# Nanobody mutations on the surface of a RelE family toxin

The surface covered by this nanobody combined a β-strand near the target's N-terminus with neighboring helices, offering exposed backbone, hydrophobic side chains and a few charges. The target was a RelE family toxin from a type II toxin-antitoxin system of Hyphomicrobiales.

Target sequence: MKVRITVEATYGDGLKALPPDRKKAANRAILKFAEEPGLPSLRFRPLRGQPNFYIINPTKGDRIILRMDGPDLYAVVDVGPHDNVYRRWDR

Starting nanobody (VHH, 123 residues): AVQLQASGGGFVQPGGSLRLSCAASGFDIFGYSIGWFRQAPGKEREFVSAIFGLLGVTYYADSVKGRFTISRDNSKNTVYLQMNSLRAEDTATYYCAASRYLKMTSLSSVAYWGQGTQVTVSS

Predicted structure:
Amino acid sequence: MKVRITVEATYGDGLKALPPDRKKAANRAILKFAEEPGLPSLRFRPLRGQPNFYIINPTKGDRIILRMDGPDLYAVVDVGPHDNVYRRWDR
Amino acid sequence: AVQLQASGGGFVQPGGSLRLSCAASGFDIFGYSIGWFRQAPGKEREFVSAIFGLLGVTYYADSVKGRFTISRDNSKNTVYLQMNSLRAEDTATYYCAASRYLKMTSLSSVAYWGQGTQVTVSS
Repeated sequence: MKVRITVEATYGDGLKALPPDRKKAANRAILKFAEEPGLPSLRFRPLRGQPNFYIINPTKGDRIILRMDGPDLYAVVDVGPHDNVYRRWDR
Repeated sequence: AVQLQASGGGFVQPGGSLRLSCAASGFDIFGYSIGWFRQAPGKEREFVSAIFGLLGVTYYADSVKGRFTISRDNSKNTVYLQMNSLRAEDTATYYCAASRYLKMTSLSSVAYWGQGTQVTVSS
């Protein structure tokens, strides 16, 4: 099942901290999510303690944060190394 | 105000090439898909190609794959459509469009329209 995606400037801010290969992997994960959100390698799941927020894994060490803005509609709002992302979003 | 300024249309023989430009002002193309729709007389406006500014992700209608190439110059806030191997059926008014969605493939996803530029391929 396909989903619709928007991408916020905060994702771009997160990308600035990544080397080119990990930027590429992050962008690729967004495309995979748009086409097949249930793909096991993405590990699409709720962000603990944050209603309407979700996580996918573009790489083993990186995380992308998504906000659900409606049925089958997600905003990509953040990306970065696991520790940095969890620090920004940990509640 | 938001503007999309399209240019580069013209008359060309079959097999020829044209390059369309779409210069955006009033917003950064950073978080938008920018691209092209076209409309031939008597037909519905249809998707041609788009690029998402930040990610550089490109999308093409099947009818133009391999012949058209979309690209961007973020420093100039501009998107280009290189149209090669043009055919009579490519004759249309080409409209630059912008969408907040990663994939801008339907009319309903378009947030901003530019004015059209005419492409005429002689048959």

All structures and binding outcomes here were computed, not measured in a laboratory. Numbering runs sequentially along each chain, with no antibody scheme, and every mutation belongs to the binder.

At the start, the binder's CDR1 loop lay against target Ala9 and Gly12. CDR2 covered target Val7 and the helical residues Tyr11, Gly12, Leu15, Asn27 and Leu31, while CDR3 followed the target strand from Arg4 to Thr6 and reached Glu35 and Leu73. Each variant was built on the best design so far, called the baseline, and compared with it.

## Gly31Tyr

Gly31 in CDR1 only grazed target Val7. Versus the starting baseline, the Gly31Tyr variant was predicted to be a far stronger binder, and the mutation was carried forward.

The tyrosine lay against target Val7, Glu8 and Ala9, although binder Phe30 lost contact with target Gly12. The ring probably covered surface at the junction of strand and helix that glycine, having no side chain, left open.

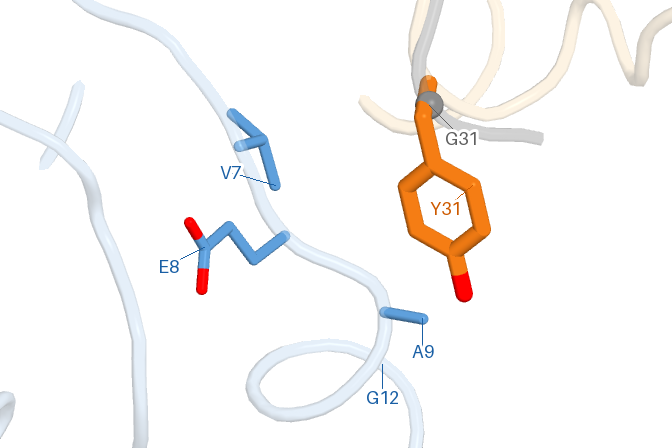
Gly31Tyr is shown with the old residue in gray, the new one in orange, and target Val7, Glu8, Ala9 and Gly12 in blue. The close-ups each come from a single predicted structure, whose polar contacts are dashed; the description keeps to bonds found in a majority of the models.

## Leu54Gly and Tyr101Val

Leu54 in CDR2 touched target Tyr11. Tyr101 in CDR3 rested on target Arg4, Thr6 and Leu73 and hydrogen-bonded to that arginine. The modelled effect of Leu54Gly with Tyr101Val on binding, judged against the baseline, was a large reduction.

The nanobody could no longer be placed reliably. Shrinking both side chains probably removed useful packing, but their shares of the loss could not be separated.

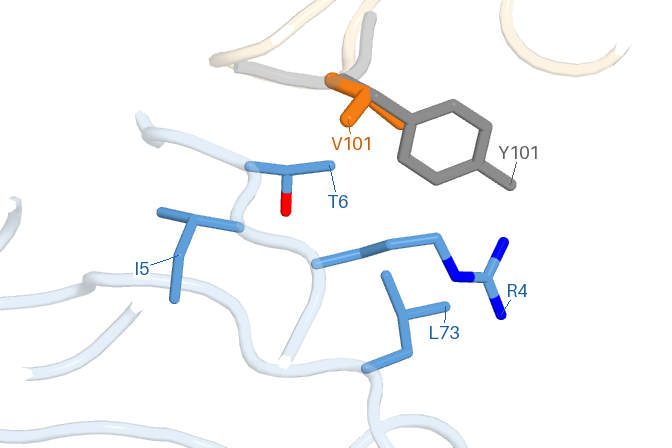
Tyr101Val is shown with target Arg4, Ile5, Thr6 and Leu73.

## Leu55Phe

Leu55 in CDR2 sat against Asn27, Ile30 and Leu31 on a target helix. Predicted affinity for the Leu55Phe variant went down sharply.

Phenylalanine touched the same residues, and binder Leu102 gained contact with target Leu31, so the contacts alone did not explain the loss. A flat, rigid ring may have fitted this helical surface less well than leucine.

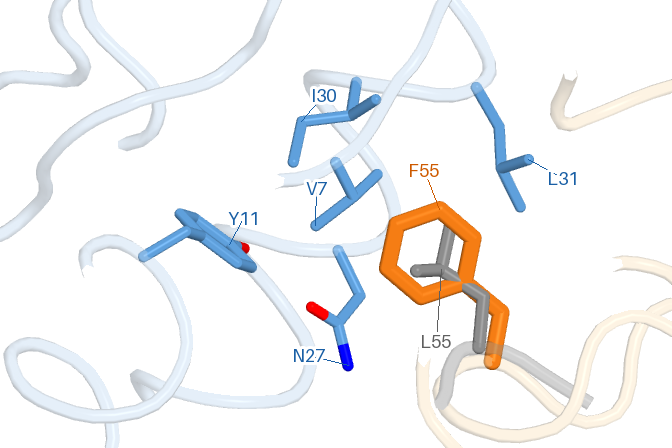
Leu55Phe appears beside target Val7, Tyr11, Asn27, Ile30 and Leu31.

## Leu102Met

Leu102 in CDR3 met target Ile5 through both side-chain packing and a hydrogen bond between their backbones. The computed reading on Leu102Met was a probable loss in affinity.

Methionine kept both interactions and also reached target Leu31, while binder Lys103 came close to the similarly charged target Lys2. That repulsion, or the cost of ordering a more flexible side chain, may have outweighed the added contact.

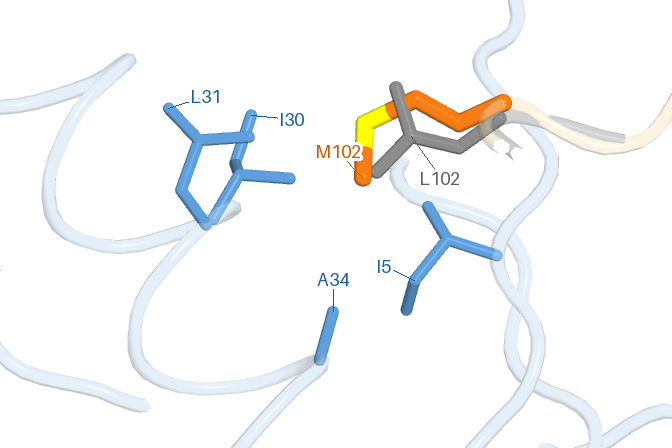
Leu102Met is drawn with target Ile5, Ile30, Leu31 and Ala34.

## Phe52Tyr

Phe52 in CDR2 leaned on target Val7, and Phe52Tyr added just a hydroxyl to its ring. Versus the baseline, this variant was expected to be a far weaker binder.

The tyrosine held no lasting contact, and its neighbors shifted. Binder Tyr31 traded target Glu8 and Ala9 for Gly12, binder Val57 left target Leu31, and binder Leu54 picked up target Val7 and Asn27. The polar hydroxyl was probably hard to accommodate in this nonpolar spot.

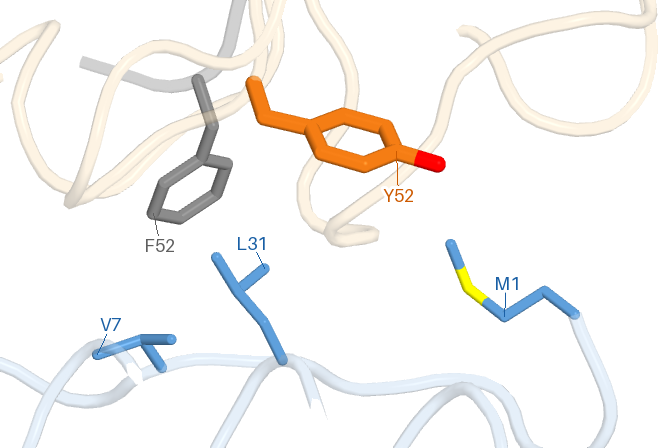
Phe52Tyr is shown near target Met1, Val7 and Leu31.

## Tyr31Lys and Leu55Ile

Binder Tyr31 covered target Val7, Glu8 and Ala9, while binder Leu55 met target Asn27, Ile30 and Leu31. The predicted effect of Tyr31Lys with Leu55Ile was a large reduction in binding.

No dependable bound arrangement emerged. Lysine gave up the aromatic face and isoleucine moved the branch point closer to the backbone, so either or both could have disturbed the fit.

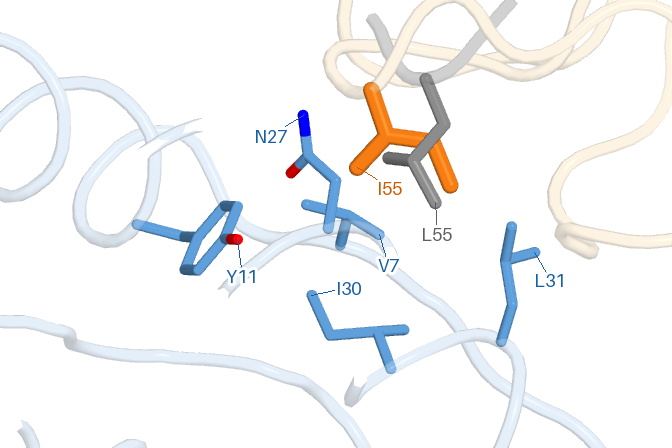
Leu55Ile appears with target Val7, Tyr11, Asn27, Ile30 and Leu31.

## Leu55Thr and Leu102Tyr

These mutations replaced the binder leucines lying against the target helix at Asn27, Ile30 and Leu31 and against the target strand at Ile5. Predicted affinity for the variant carrying Leu55Thr and Leu102Tyr fell steeply.

Its position on the target was too uncertain for contacts to be read. A smaller, more polar residue at 55 and a bulkier one at 102 were both plausible causes.

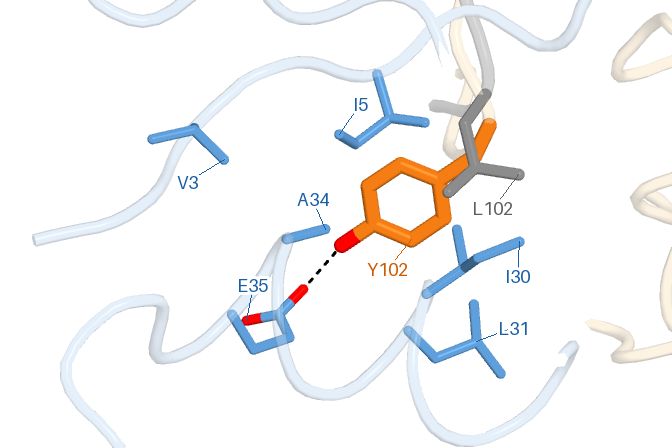
Leu102Tyr is drawn among target Val3, Ile5, Ile30, Leu31, Ala34 and Glu35.

## Phe52Arg

Phe52Arg put a long, positively charged side chain in place of the ring that touched target Val7. The calculation pointed to a large loss in affinity.

It gave no trustworthy placement for the nanobody. As with tyrosine here, the likely difficulty was bringing a polar group against hydrophobic surface, where it would shed water for little return.

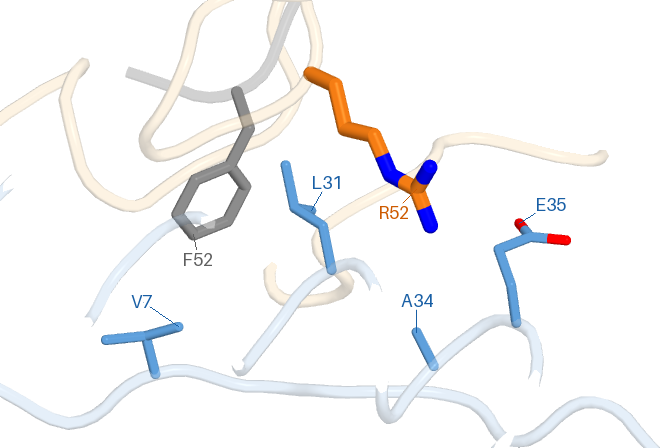
Phe52Arg is shown with target Val7, Leu31, Ala34 and Glu35.

## Gly53Ile

Gly53 lay between binder Phe52 and Leu54 in CDR2 and had no consistent contact with the target. Versus the baseline, the Gly53Ile variant was predicted to be the stronger binder, so Ile53 joined Tyr31 in the baseline.

Isoleucine made no consistent contact either, although binder Leu102 now reached target Leu31. The benefit may have been indirect, since replacing a flexible glycine can steady a loop and the side chains it presents.

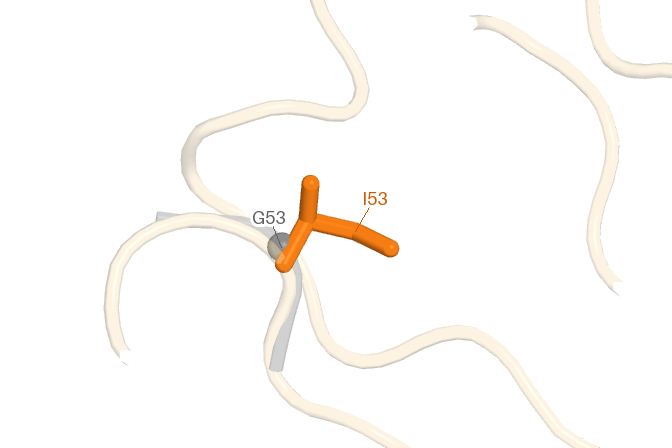
Gly53Ile is shown with no target residue near enough to draw.

## Arg100Pro

Arg100 in CDR3 hydrogen-bonded to the backbone of target Val7. The computed effect of Arg100Pro on binding, judged against the baseline, was roughly neutral, and arginine was retained.

Proline lost the bond and only brushed target Ile5, Thr6 and Val7. Either that bond contributed little, or proline's rigidity made up for it.

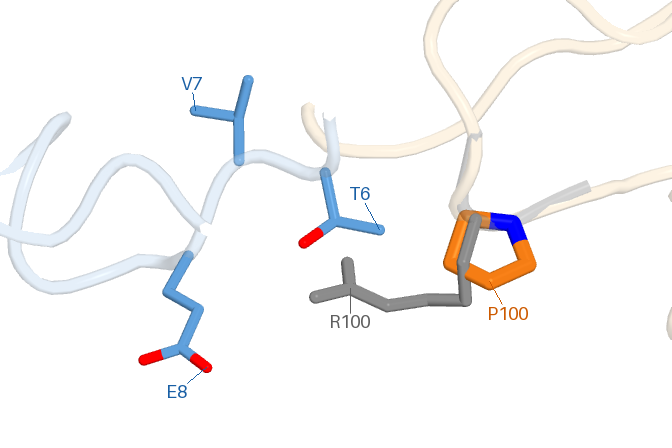
Arg100Pro appears beside target Thr6, Val7 and Glu8.

## Leu55Tyr

In this baseline, binder Leu55 touched target Asn27 and Leu31. Predicted affinity for the Leu55Tyr variant dropped a long way.

The modelled complex was too uncertain to interpret. Together with the phenylalanine result, the loss suggested that aromatic rings were too bulky or too flat for this site.

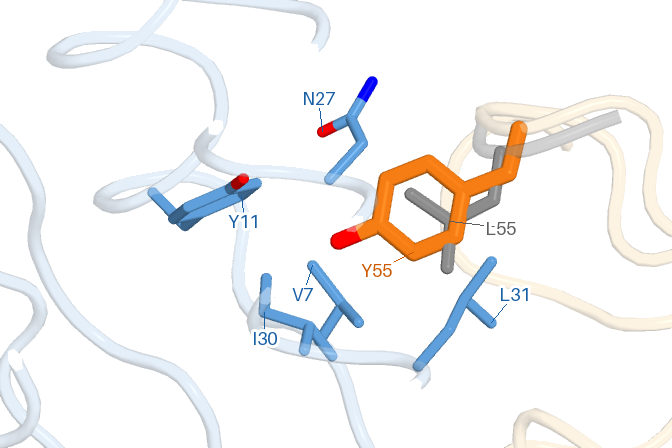
Leu55Tyr is drawn with target Val7, Tyr11, Asn27, Ile30 and Leu31.

## Arg100Asp

Arg100Asp reversed the charge of the residue bonded to the backbone of target Val7. The computed reading was a large loss in affinity.

Like proline, aspartate only skimmed target Ile5, Thr6 and Val7. Binder Tyr101 gained a hydrogen bond to target Arg4, but binder Tyr31 came away from target Val7 and Glu8. Because proline had been tolerated, losing arginine was an unlikely explanation by itself. A negative charge near target Glu8 may have unsettled the region.

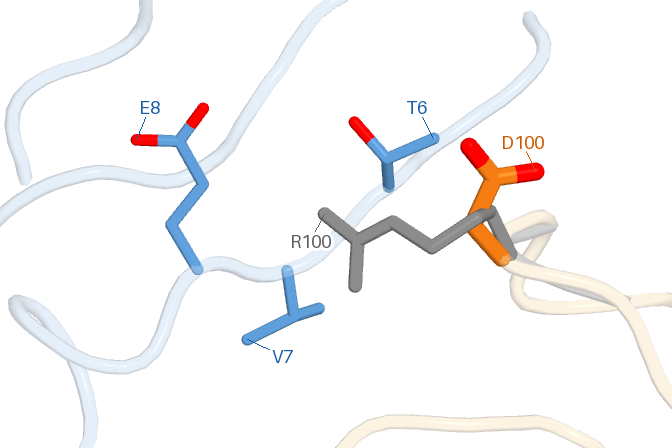
Arg100Asp is shown beside target Thr6, Val7 and Glu8.

## Tyr31Gly

Binder Tyr31 by now spanned target Val7, Glu8, Ala9 and Gly12, and Tyr31Gly restored the starting residue. Versus the baseline, this variant was modelled as a far weaker binder.

Only a faint contact with target Val7 remained at this position. The reversal suggested that the ring's coverage still mattered with Ile53 in the binder.

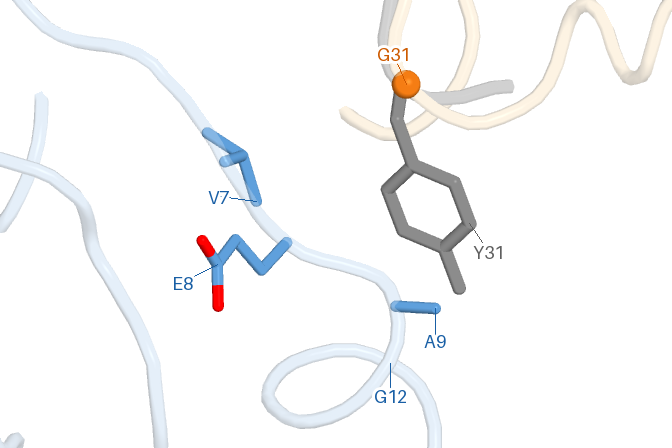
Tyr31Gly appears with target Val7, Glu8, Ala9 and Gly12.

## Tyr101Ser

Binder Tyr101 lay across Arg4, Thr6 and Leu73 on the target's strands. The expected effect of Tyr101Ser on binding was a large reduction.

Serine made only glancing contact with target Ile5 and Thr6. It offered a hydroxyl but probably lacked the reach and breadth to cover the strands, an explanation that also fitted the earlier variant with valine here.

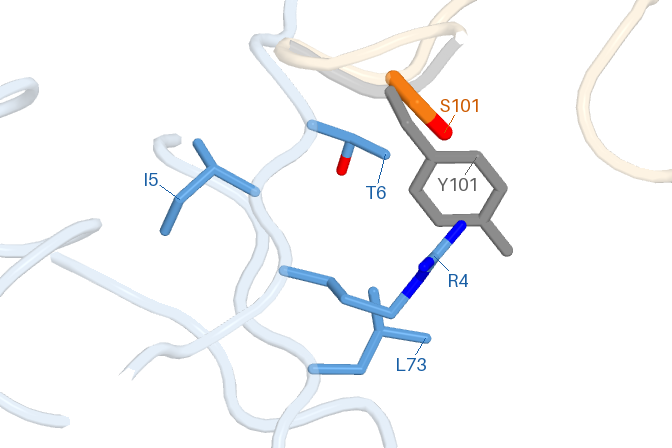
Tyr101Ser is drawn with target Arg4, Ile5, Thr6 and Leu73.

## Phe52Ala

Phe52Ala trimmed the side chain resting on target Val7 to a methyl group. Predicted affinity for the variant went down sharply.

Alanine had no persistent contact, and binder Leu102 lost target Leu31, although binder Tyr101 gained a hydrogen bond to target Arg4. Taken with the tyrosine and arginine results, this implied that position 52 needed bulk as well as nonpolar character.

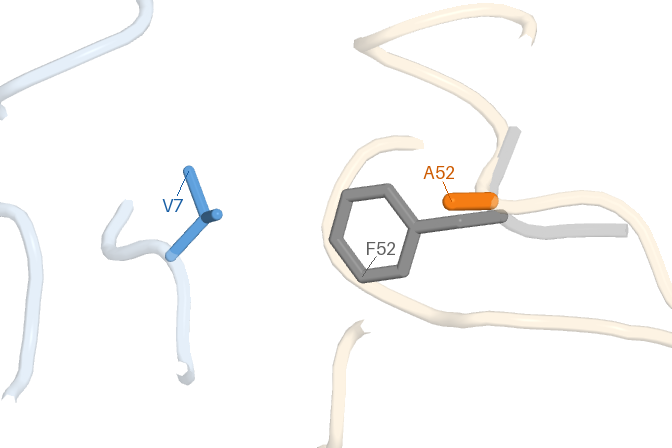
Phe52Ala is shown next to target Val7.

## Phe30Asp and Ser109Asp

Neither Phe30 in CDR1 nor Ser109 in CDR3 touched the target consistently in this baseline. The computed reading on Phe30Asp with Ser109Asp was a probable gain in affinity, and both joined Tyr31 and Ile53 in the baseline.

Binder Asp109 formed a salt bridge with target Arg4, whereas binder Asp30 found no regular partner. The new charge pair was a plausible reason for the gain, but neither mutation was tried alone, so the credit belonged to the combination.

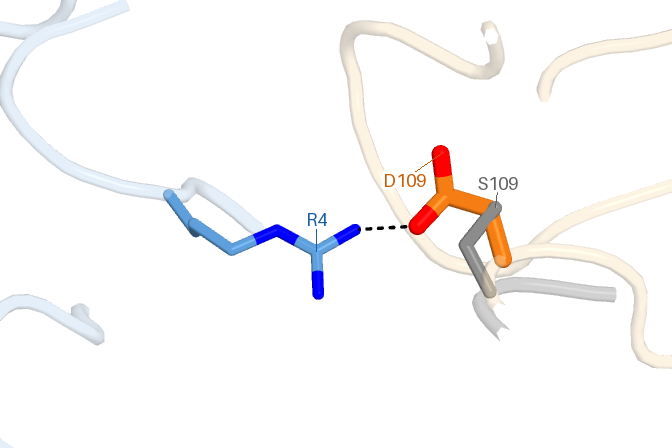
Ser109Asp appears with target Arg4.

## Tyr31Leu and Leu54Tyr

Binder Tyr31 covered target Val7, Glu8, Ala9 and Gly12, and binder Leu54 touched target Tyr11. Versus the baseline, the variant with Tyr31Leu and Leu54Tyr was predicted to be the weaker binder.

Leucine at 31 kept target Val7, Glu8 and Ala9 but missed Gly12. Tyrosine at 54 met target Gly12 and Leu15 instead of Tyr11. Both positions stayed engaged, which may have limited the loss, though neither could be singled out as its cause.

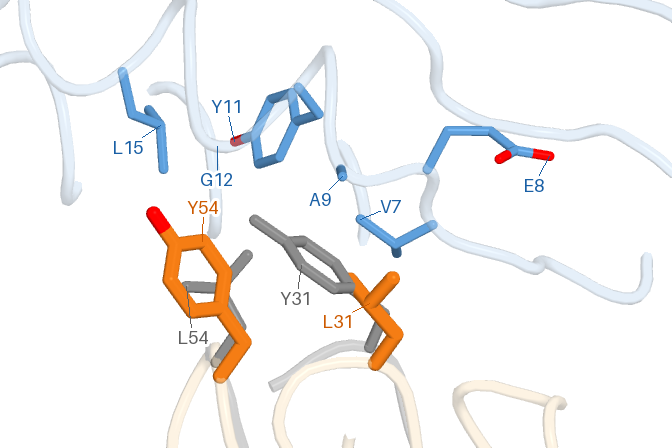
Tyr31Leu and Leu54Tyr are drawn with target Val7, Glu8, Ala9, Tyr11, Gly12 and Leu15.

## Leu55Gly

Leu55Gly removed the side chain seated against target Asn27, Ile30 and Leu31. Its modelled effect on binding, judged against the baseline, was a large reduction.

Glycine kept no stable contact. Binder Ile53 and Leu54 reached target Val7 and Asn27, respectively, but binder Phe52 lost target Val7 and binder Tyr31 lost target Val7 and Glu8. The leucine had probably helped to hold both CDR1 and CDR2 in position on the target.

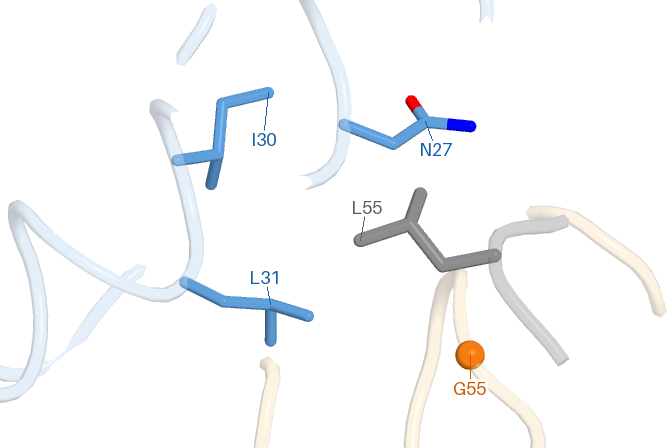
Leu55Gly is shown beside target Asn27, Ile30 and Leu31.

## Leu102Arg

Binder Leu102 nestled against target Ile5 and Leu31, with its backbone hydrogen-bonded to the former. Predicted affinity for the Leu102Arg variant fell steeply.

Arginine kept both interactions with target Ile5, exchanged target Leu31 for Ala34, and formed a salt bridge with target Glu35. That bridge probably could not repay the cost of putting a charge into a largely hydrophobic site.

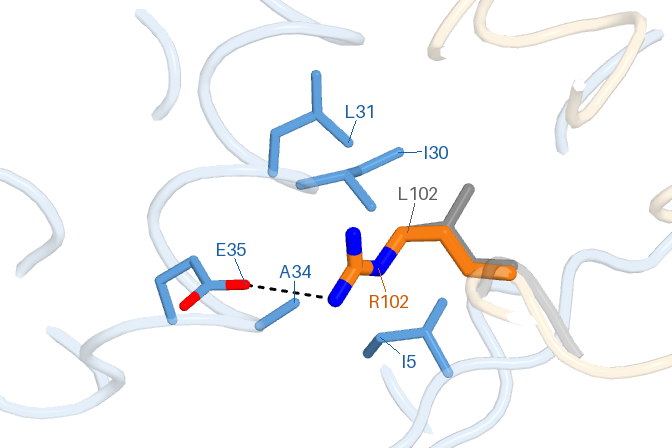
Leu102Arg appears among target Ile5, Ile30, Leu31, Ala34 and Glu35.

## The final design and the target's preferences

The best design carried Phe30Asp, Gly31Tyr, Gly53Ile and Ser109Asp. It was predicted to bind far better than the starting nanobody, and its interface was modelled with confidence.

Final sequence: AVQLQASGGGFVQPGGSLRLSCAASGFDIDYYSIGWFRQAPGKEREFVSAIFILLGVTYYADSVKGRFTISRDNSKNTVYLQMNSLRAEDTATYYCAASRYLKMTSLSDVAYWGQGTQVTVSS

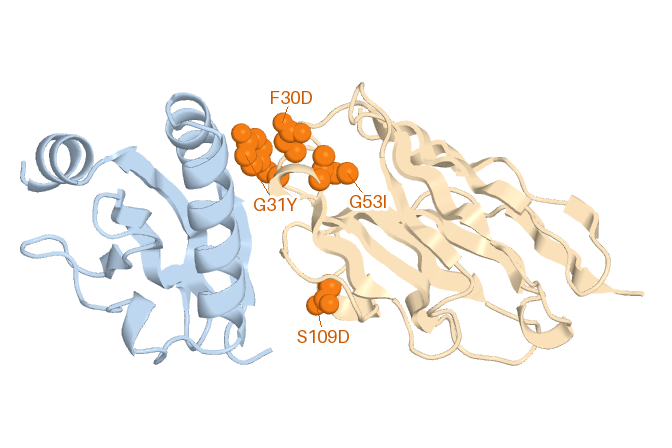
The whole final complex is shown with the target in pale blue, the binder in pale orange and the side chains that differ from the start as orange spheres.

The predictions favored aromatic side chains along the target's strands: binder Tyr31 over target Val7, Glu8 and the adjoining helix, binder Phe52 on target Val7, and binder Tyr101 across target Arg4, Thr6 and Leu73. Near target Leu31, they favored leucine at binder positions 55 and 102, the latter also pairing its backbone with target Ile5. Binder Leu54 and Val57 completed the hydrophobic patch, although neither was mutated alone.

Around this core, the predictions preferred isoleucine to glycine at binder position 53 and favored aspartates at 30 and 109 together, with the latter facing target Arg4. Binder position 100 accepted arginine or proline but not aspartate.

The binder changes to avoid, by these predictions, were very small residues at 31, 52, 55 or 101, polar or charged groups at 52, aromatic rings at 55, and methionine or arginine at 102. At these core positions, a side chain's shape and polarity appeared to matter more than an added contact.